Scientist: How does a small protein settle against a surface crowded with arginines, whose long, positively charged side chains lie among exposed strands and valines? That is the problem posed by this HNH nuclease domain-containing protein from Mycobacteriaceae.

The target sequence is: MLGDSMITEGGRTHRGSRPLPLRVDPVEHADEIVRFQRRIVVGPLDTDCHVWSGGLSDDGYGVFRITRGGVRHVVRTSRYALALSLNGSVLEPHIHALHECDNPICVRITSAEDFVRGSGVHLVGGDRRDNMRRMARMRRGGGRRAILTRDAGAVSRAERSRALRAAVVDGWDAELVAAALLGAGQPTLW

The starting minibinder is: QAAELLKFLQDPENRKAFILYFYKLKGIKVEDDNDEFDTDDLEQFSEEKVLEGWEKFKKEYLQ

In silico complex, binder last:
């Protein structure tokens, strides 16, 4: 056993894929939450993503830097957003923040009302197994399979994320946002 | 001043050196010195505190 902490790509540990437990309390972490929210750009339509405009990892996910127990951590923005939605409860390591909108830098948590309205599904939290079963029964989000077939590389994802961040940093530009979502992962359809 | 620090931070080696120094000043542990350091690391602190750290850094390393 190496004995040291392990950090995954976009996570805290170098040696595993499991993130650390994360708690974001609306009172204790109020200043941190303001810092996080300041980097979120909300699109004009009720179906638009909430796009992270801060730091990005080399593989194209949003990252946010926090301190816990006197230690610096770099966490994925989607995981931070999910933990924030738990209103002070701990987000356990096995619960994942899944991008049903196919946007790796989206930080929008999907509400129950969003589900009722249809295609406005963004981040969904849950047990990996539960999410797979839920998607298979209700409807197939095209995103997971489409991403794997059209935009599988970390470099392509990173290029798309940087383009999308650039499309919103000085204000939401709908044409540039649409172009960024099609990015280097342009569908193979002609 | 703020502009002087921002210019210093444009160089990646300078940026890493100052950020590690500042975290040490704050008693915050960095578990992997080979991690990526960016000016975003400083955003969790007030500008006033960062500039105080900058003045100390200059006295220790740049005089």
């Amino acid at each position: 056993m190496l004995g040291d902490s392990m950090i995954t790509e976009g996570g805290r540990t170098h040696r595993g894929s499991r993130p650390l437990p994360l708690r974001v309390d609306p009172v204790e972490h109020a200043d941190e939450i303001v810092r996080f929210q300041r980097r979120i750009v909300v699109g004009p339509l009720d179906t638009d993503c909430h796009v992270w405009s801060g730091g990005l990892s080399d593989d194209g996910y949003g990252v946010f830097r926090i301190t816990r127990g006197g230690v610096r951590h770099v966490v994925r923005t989607s995981r931070y957003a999910l933990a924030l939605s738990l209103n002070g409860s701990v987000l356990e390591p096995h619960i994942h923040a899944l991008h049903e909108c196919d946007n790796p830098i989206c930080v929008r948590i999907t509400s129950a009302e969003d589900f009722v309205r249809g295609s406005g599904v963004h981040l969904v939290g849950g047990d990996r197994r539960d999410n797979m079963r839920r998607m298979a029964r209700m409807r197939r989000g095209g995103g997971r399979r489409a991403i794997l077939t059209r935009d599988a590389g970390a470099v392509s994802r990173a290029e798309r994320s940087r383009a999308l961040r650039a499309a919103v940093v000085d204000g939401w530009d709908a044409e540039l946002v649409a172009a960024a979502l099609l990015g280097a992962g342009q569908p193979t359809l002609w | 001043q703020a502009a002087e620090l921002l210019k210093f931070l444009q160089d990646p080696e300078n940026r890493k050196a100052f950020i590690l120094y500042f975290y040490k000043l704050k008693g915050i542990k960095v578990e992997d010195d080979n991690d990526e350091f960016d000016t975003d690391d400083l955003e969790q602190f007030s500008e006033e505190k960062v500039l105080e750290g900058w003045e100390k850094f200059k006295k220790e390393y740049l005089q």

Colleague: The structures are computed models, so every effect on binding is a prediction too.

Scientist: Is the binder's Tyr23Trp variant a weaker or stronger partner for the target?

Colleague: Far weaker, the prediction says. Tyr23, in the binder's second helix, rests against target Arg72. With tryptophan, no reliable binding arrangement emerges. Perhaps the larger ring doesn't fit.

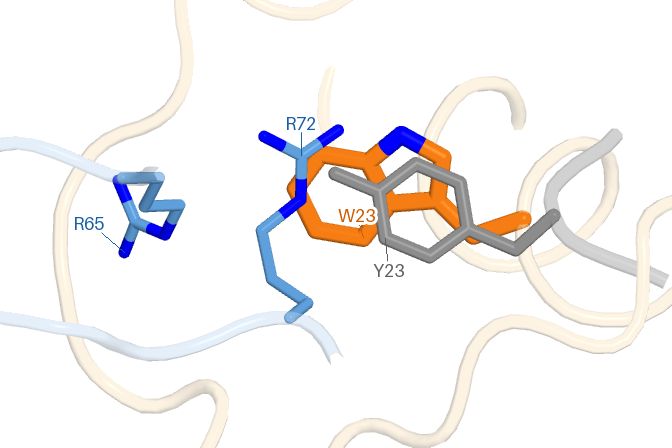
Tyr23Trp near target Arg65 and Arg72, with the old side chain gray, the new one orange and target residues blue. Only one of the repeated predictions is pictured each time, with dashes for its possible hydrogen bonds; the text follows the consensus of the predictions, so the two can differ.

Scientist: Good or bad for binding: Asp41Tyr?

Colleague: Very bad, as modeled. Asp41, in the binder's third helix, forms salt bridges with target Arg65 and Arg72. Tyrosine is bulky and uncharged, which probably explains why the binder finds no dependable placement.

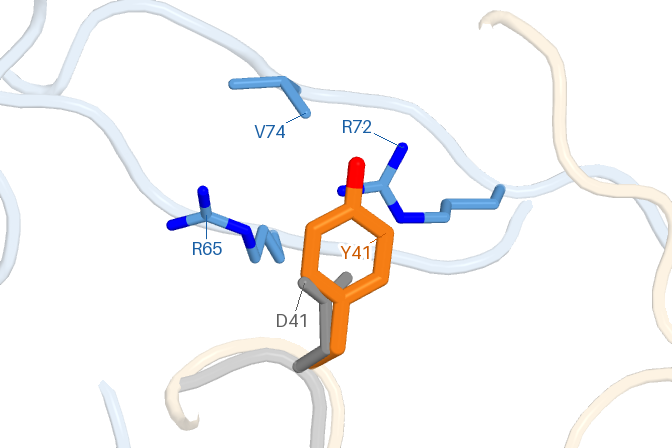
Asp41Tyr laid onto the earlier pose, with target Arg65, Arg72 and Val74.

Scientist: How would Asp38Glu+Glu43Arg change the binder's engagement with the target?

Colleague: It is predicted to weaken engagement greatly. Loop residue Asp38 only grazes target Arg65, while Glu43, in the third helix, pairs with target Arg39. The variant has no convincing fit. I suspect the charge reversal, but the changes aren't separated.

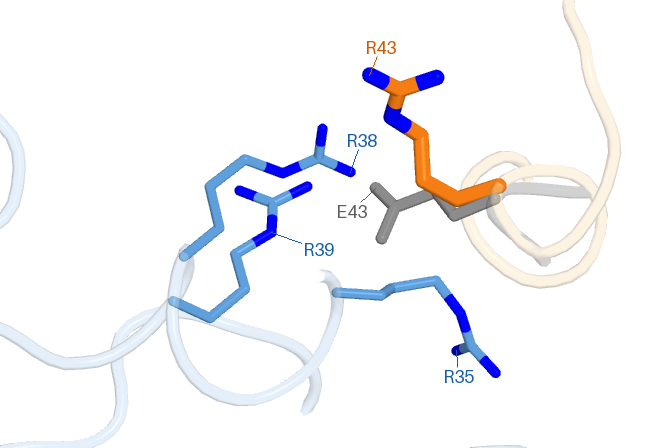
Glu43Arg laid onto the earlier pose, with target Arg35, Arg38 and Arg39.

Scientist: Does Glu36His+Asp40Asn make a weaker or stronger partner?

Colleague: Much weaker, by prediction. Glu36, in the loop, lies near the like-charged target Asp58 and hydrogen-bonds through its backbone to target Arg72. Asp40, in the third helix, pairs with target Arg65. Removing both acids leaves the complex uncertain, and either change could be responsible.

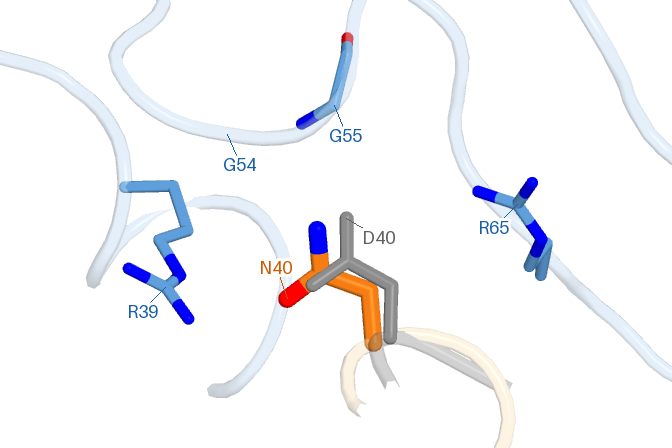
Asp40Asn laid onto the earlier pose, with target Arg39, Gly54, Gly55 and Arg65.

Scientist: Is Glu43Phe good or bad for binding?

Colleague: Very bad, in the model, with no trustworthy docking. Phenylalanine can stack against arginine, but it cannot replace the salt bridge to target Arg39. Both replacements at position 43 remove the acid, suggesting that its charge matters.

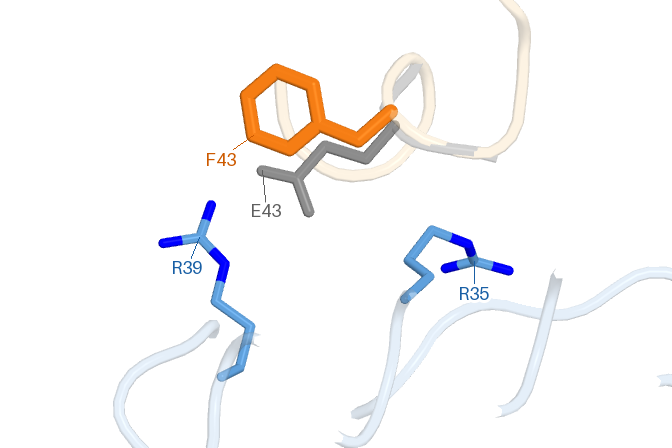
Glu43Phe laid onto the earlier pose, with target Arg35 and Arg39.

Scientist: What would Leu6Glu+Asp33Thr do to engagement?

Colleague: It strengthens predicted engagement, and this design becomes the incumbent, the best so far. Neither position, in the first helix and the loop respectively, contacts the target consistently before or after. Binder Asp40 gains a salt bridge to target Arg39, so the benefit may be indirect, and I can't assign it to either change.

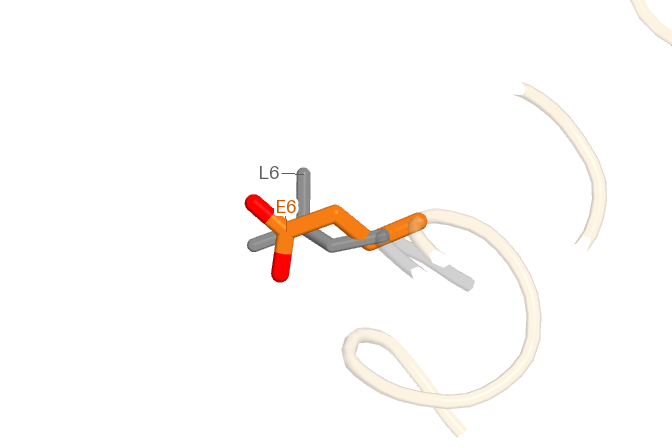
Leu6Glu, with no target residue close enough to be drawn.

Scientist: With Tyr23Leu, is that incumbent a weaker or stronger partner?

Colleague: Far weaker, it appears from the model. Tyrosine lies against target Arg72, but leucine hardly reaches it. Binder Ile28 also loses target Val71, and Asp40 loses its bridge to Arg39. In this arrangement, the ring may help steady neighboring contacts.

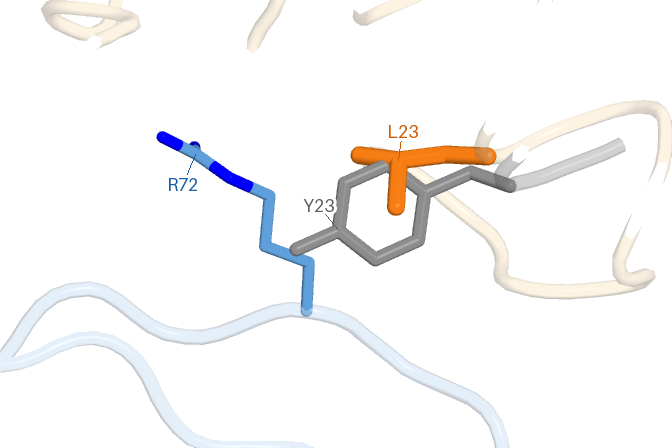
Tyr23Leu beside target Arg72.

Scientist: Good or bad: Asp32Leu?

Colleague: Bad for predicted binding. Neither side chain at this loop position keeps a lasting contact with the target, yet the binder shifts. The contacts don't explain the loss.

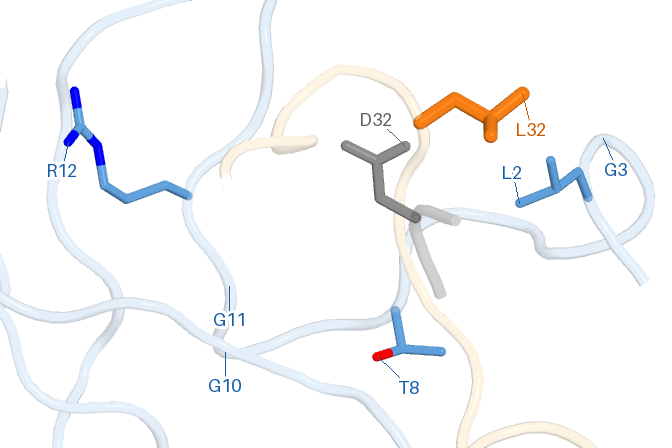
Asp32Leu with nearby target residues, including Thr8, Gly10 and Arg12.

Scientist: How does Lys29Glu affect engagement?

Colleague: It weakens engagement, as computed. Lys29, in the loop, makes backbone hydrogen bonds with target Gly70 and Arg72 and touches Val71. Glutamate keeps the Arg72 and Val71 contacts but loses Gly70. The binder moves, gaining hydrogen bonds from Tyr23 and Glu31 to Arg72, while Ile28 loses target Thr67 and Val71, and Asp35 loses its bridge to Arg72. Extra negative charge apparently doesn't help everywhere.

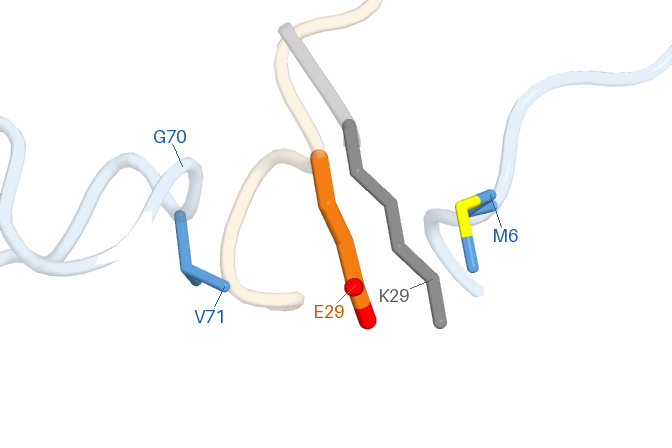
Lys29Glu with target Met6, Gly70 and Val71.

Scientist: Is Tyr23Leu+Glu31Pro a weaker or stronger partner?

Colleague: Weaker, the model indicates. Leucine again only brushes target Arg72, while proline preserves the loop's contact with target Val71. The binder shifts, Asp35 lets go of Arg72, and Asp40 loses target Arg39 and the Gly55 backbone. The setback is smaller than with Tyr23Leu alone, though the contacts don't show why.

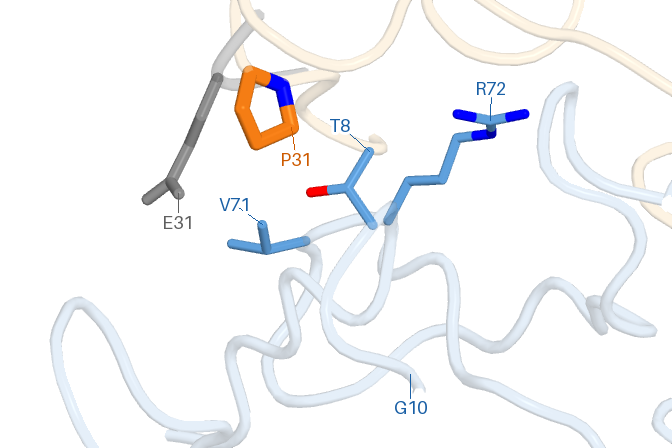
Glu31Pro with target Thr8, Gly10, Val71 and Arg72.

Scientist: Is Gln44Glu good or bad for binding?

Colleague: Good, by prediction, and it gives us a new incumbent. Gln44, just past the third helix, touches target Arg35 and hydrogen-bonds to Thr67. Glutamate, similar in size but charged, instead forms salt bridges with Arg35 and Arg72. The binder repositions: Tyr23 hydrogen-bonds to Arg72, and Glu31 to the Arg72 backbone and target His73. Meanwhile Ile28 loses Thr67, Lys29 loses Val71, and Asp35 loses its Arg72 bridge. Several of these shifts also accompany Lys29Glu, so the new salt bridges are the likelier source of the gain.

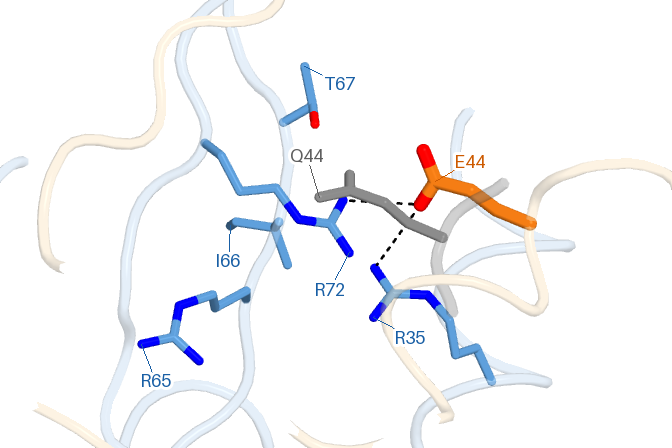
Gln44Glu with target Arg35, Arg65, Thr67 and Arg72.

Scientist: How would Asp35Glu alter engagement?

Colleague: It leaves modeled engagement about the same, so the incumbent stays. Loop residue Asp35 now lies against target Ser57 and Val63, near the like-charged Asp58. The longer glutamate trades those neighbors for target Val74 and keeps the backbone hydrogen bond to Arg65. Binder Glu36 loses target Leu56, and Glu43 loses its bridge to target Arg38. Reduced repulsion may offset those losses.

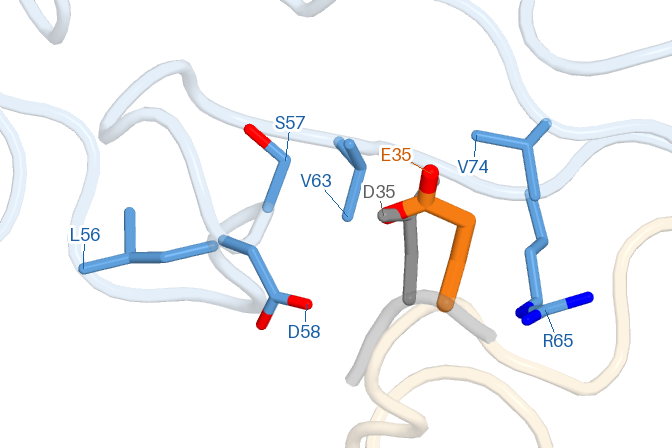
Asp35Glu with target Ser57, Asp58, Val63, Arg65 and Val74.

Scientist: With Glu44 present, does Tyr23Leu make a weaker or stronger partner?

Colleague: Stronger, the prediction says, and it becomes the incumbent. Leucine gives up tyrosine's hydrogen bond to target Arg72 but now sits properly against that residue. Binder Lys29 regains Val71, and Glu31 touches His73 and bonds to the Val74 backbone, although Asp32 loses Arg65 and Val74. The repositioning that comes with Glu44 plausibly brings Arg72 within leucine's reach, so the same change has the opposite effect.

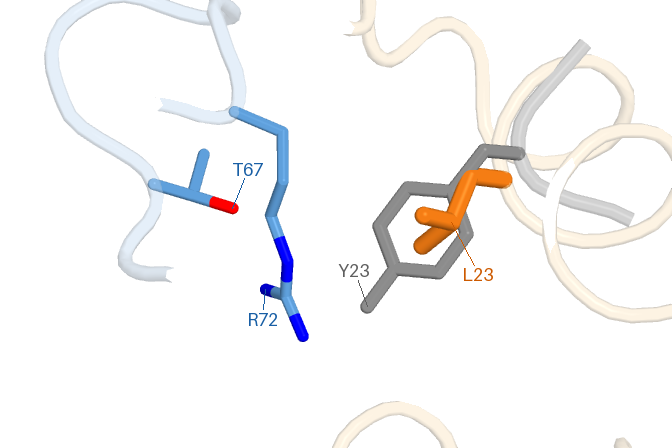
Tyr23Leu with target Thr67 and Arg72.

Scientist: Good or bad for binding: Phe37Leu+Glu44Pro?

Colleague: Very bad, as computed, with no credible complex. Phe37, in the loop, now leans on target Arg65, while Glu44 bridges Arg35 and Arg72. Leucine lacks the flat ring, and proline removes the charge and constrains the backbone. Either could do the damage.

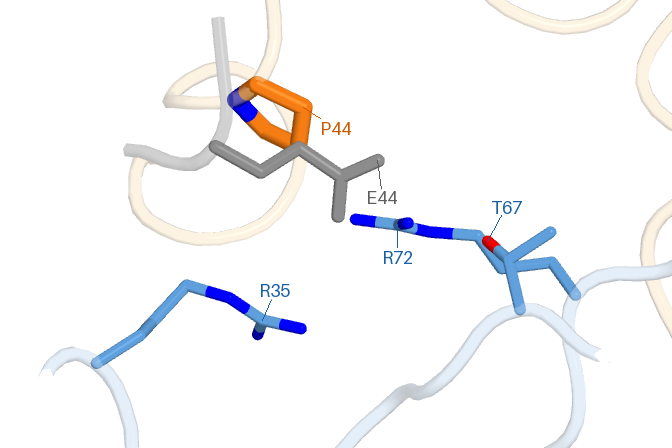
Glu44Pro with target Arg35, Thr67 and Arg72.

Scientist: What does Phe37Asp+Asp40Arg do to engagement?

Colleague: It sharply weakens predicted engagement, leaving the binder's position unresolved. Phe37 again gives up its ring beside target Arg65. Asp40 now nestles against target Arg35, Arg39 and Phe64, pairing with Arg35, so an arginine there would probably be repelled. The two effects can't be disentangled.

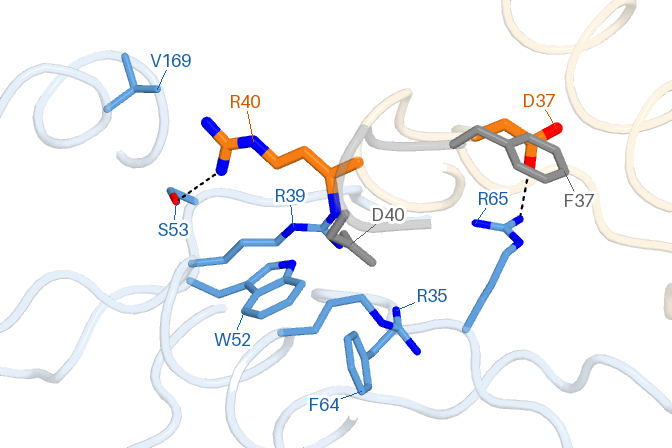
Phe37Asp+Asp40Arg with target residues including Arg35, Arg39, Phe64 and Arg65.

Scientist: Which design is best overall?

Colleague: The one carrying Leu6Glu+Asp33Thr+Gln44Glu+Tyr23Leu. It is predicted to bind far better than the start, with a confidently modeled interface.

Its sequence is: QAAELEKFLQDPENRKAFILYFLKLKGIKVEDTNDEFDTDDLEEFSEEKVLEGWEKFKKEYLQ

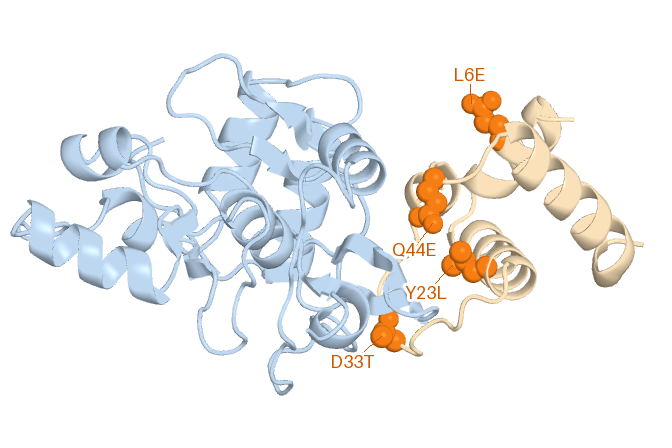
The final complex, with the target pale blue, the binder pale orange and side chains that differ from the start as orange spheres.

Scientist: So what does this target want from a binder?

Colleague: The predictions favor acids placed to meet its arginines. Binder Asp41 pairs with target Arg65 and Arg72, Glu43 with Arg38 and Arg39, and Glu44 with Arg35 and Arg72. Asp40 meets Arg35, Asp38 meets Arg39, and Glu36 meets Arg165, though none of these three is changed alone.

They also favor a loop whose backbone, at Lys29 and Glu31, hydrogen-bonds along the target from Gly70 to Arg72. Binder Leu23, Ile28 and Val30 supply nonpolar contact with Arg72, and Phe37 with Arg65. Position 23 prefers leucine once Glu44 is present and tyrosine beforehand, while position 35 accepts either acid.

The changes they disfavor include aromatics replacing Asp41 or Glu43, tryptophan at 23, glutamate at 29, leucine at 32, and combinations that neutralize or reverse the acids facing the arginines.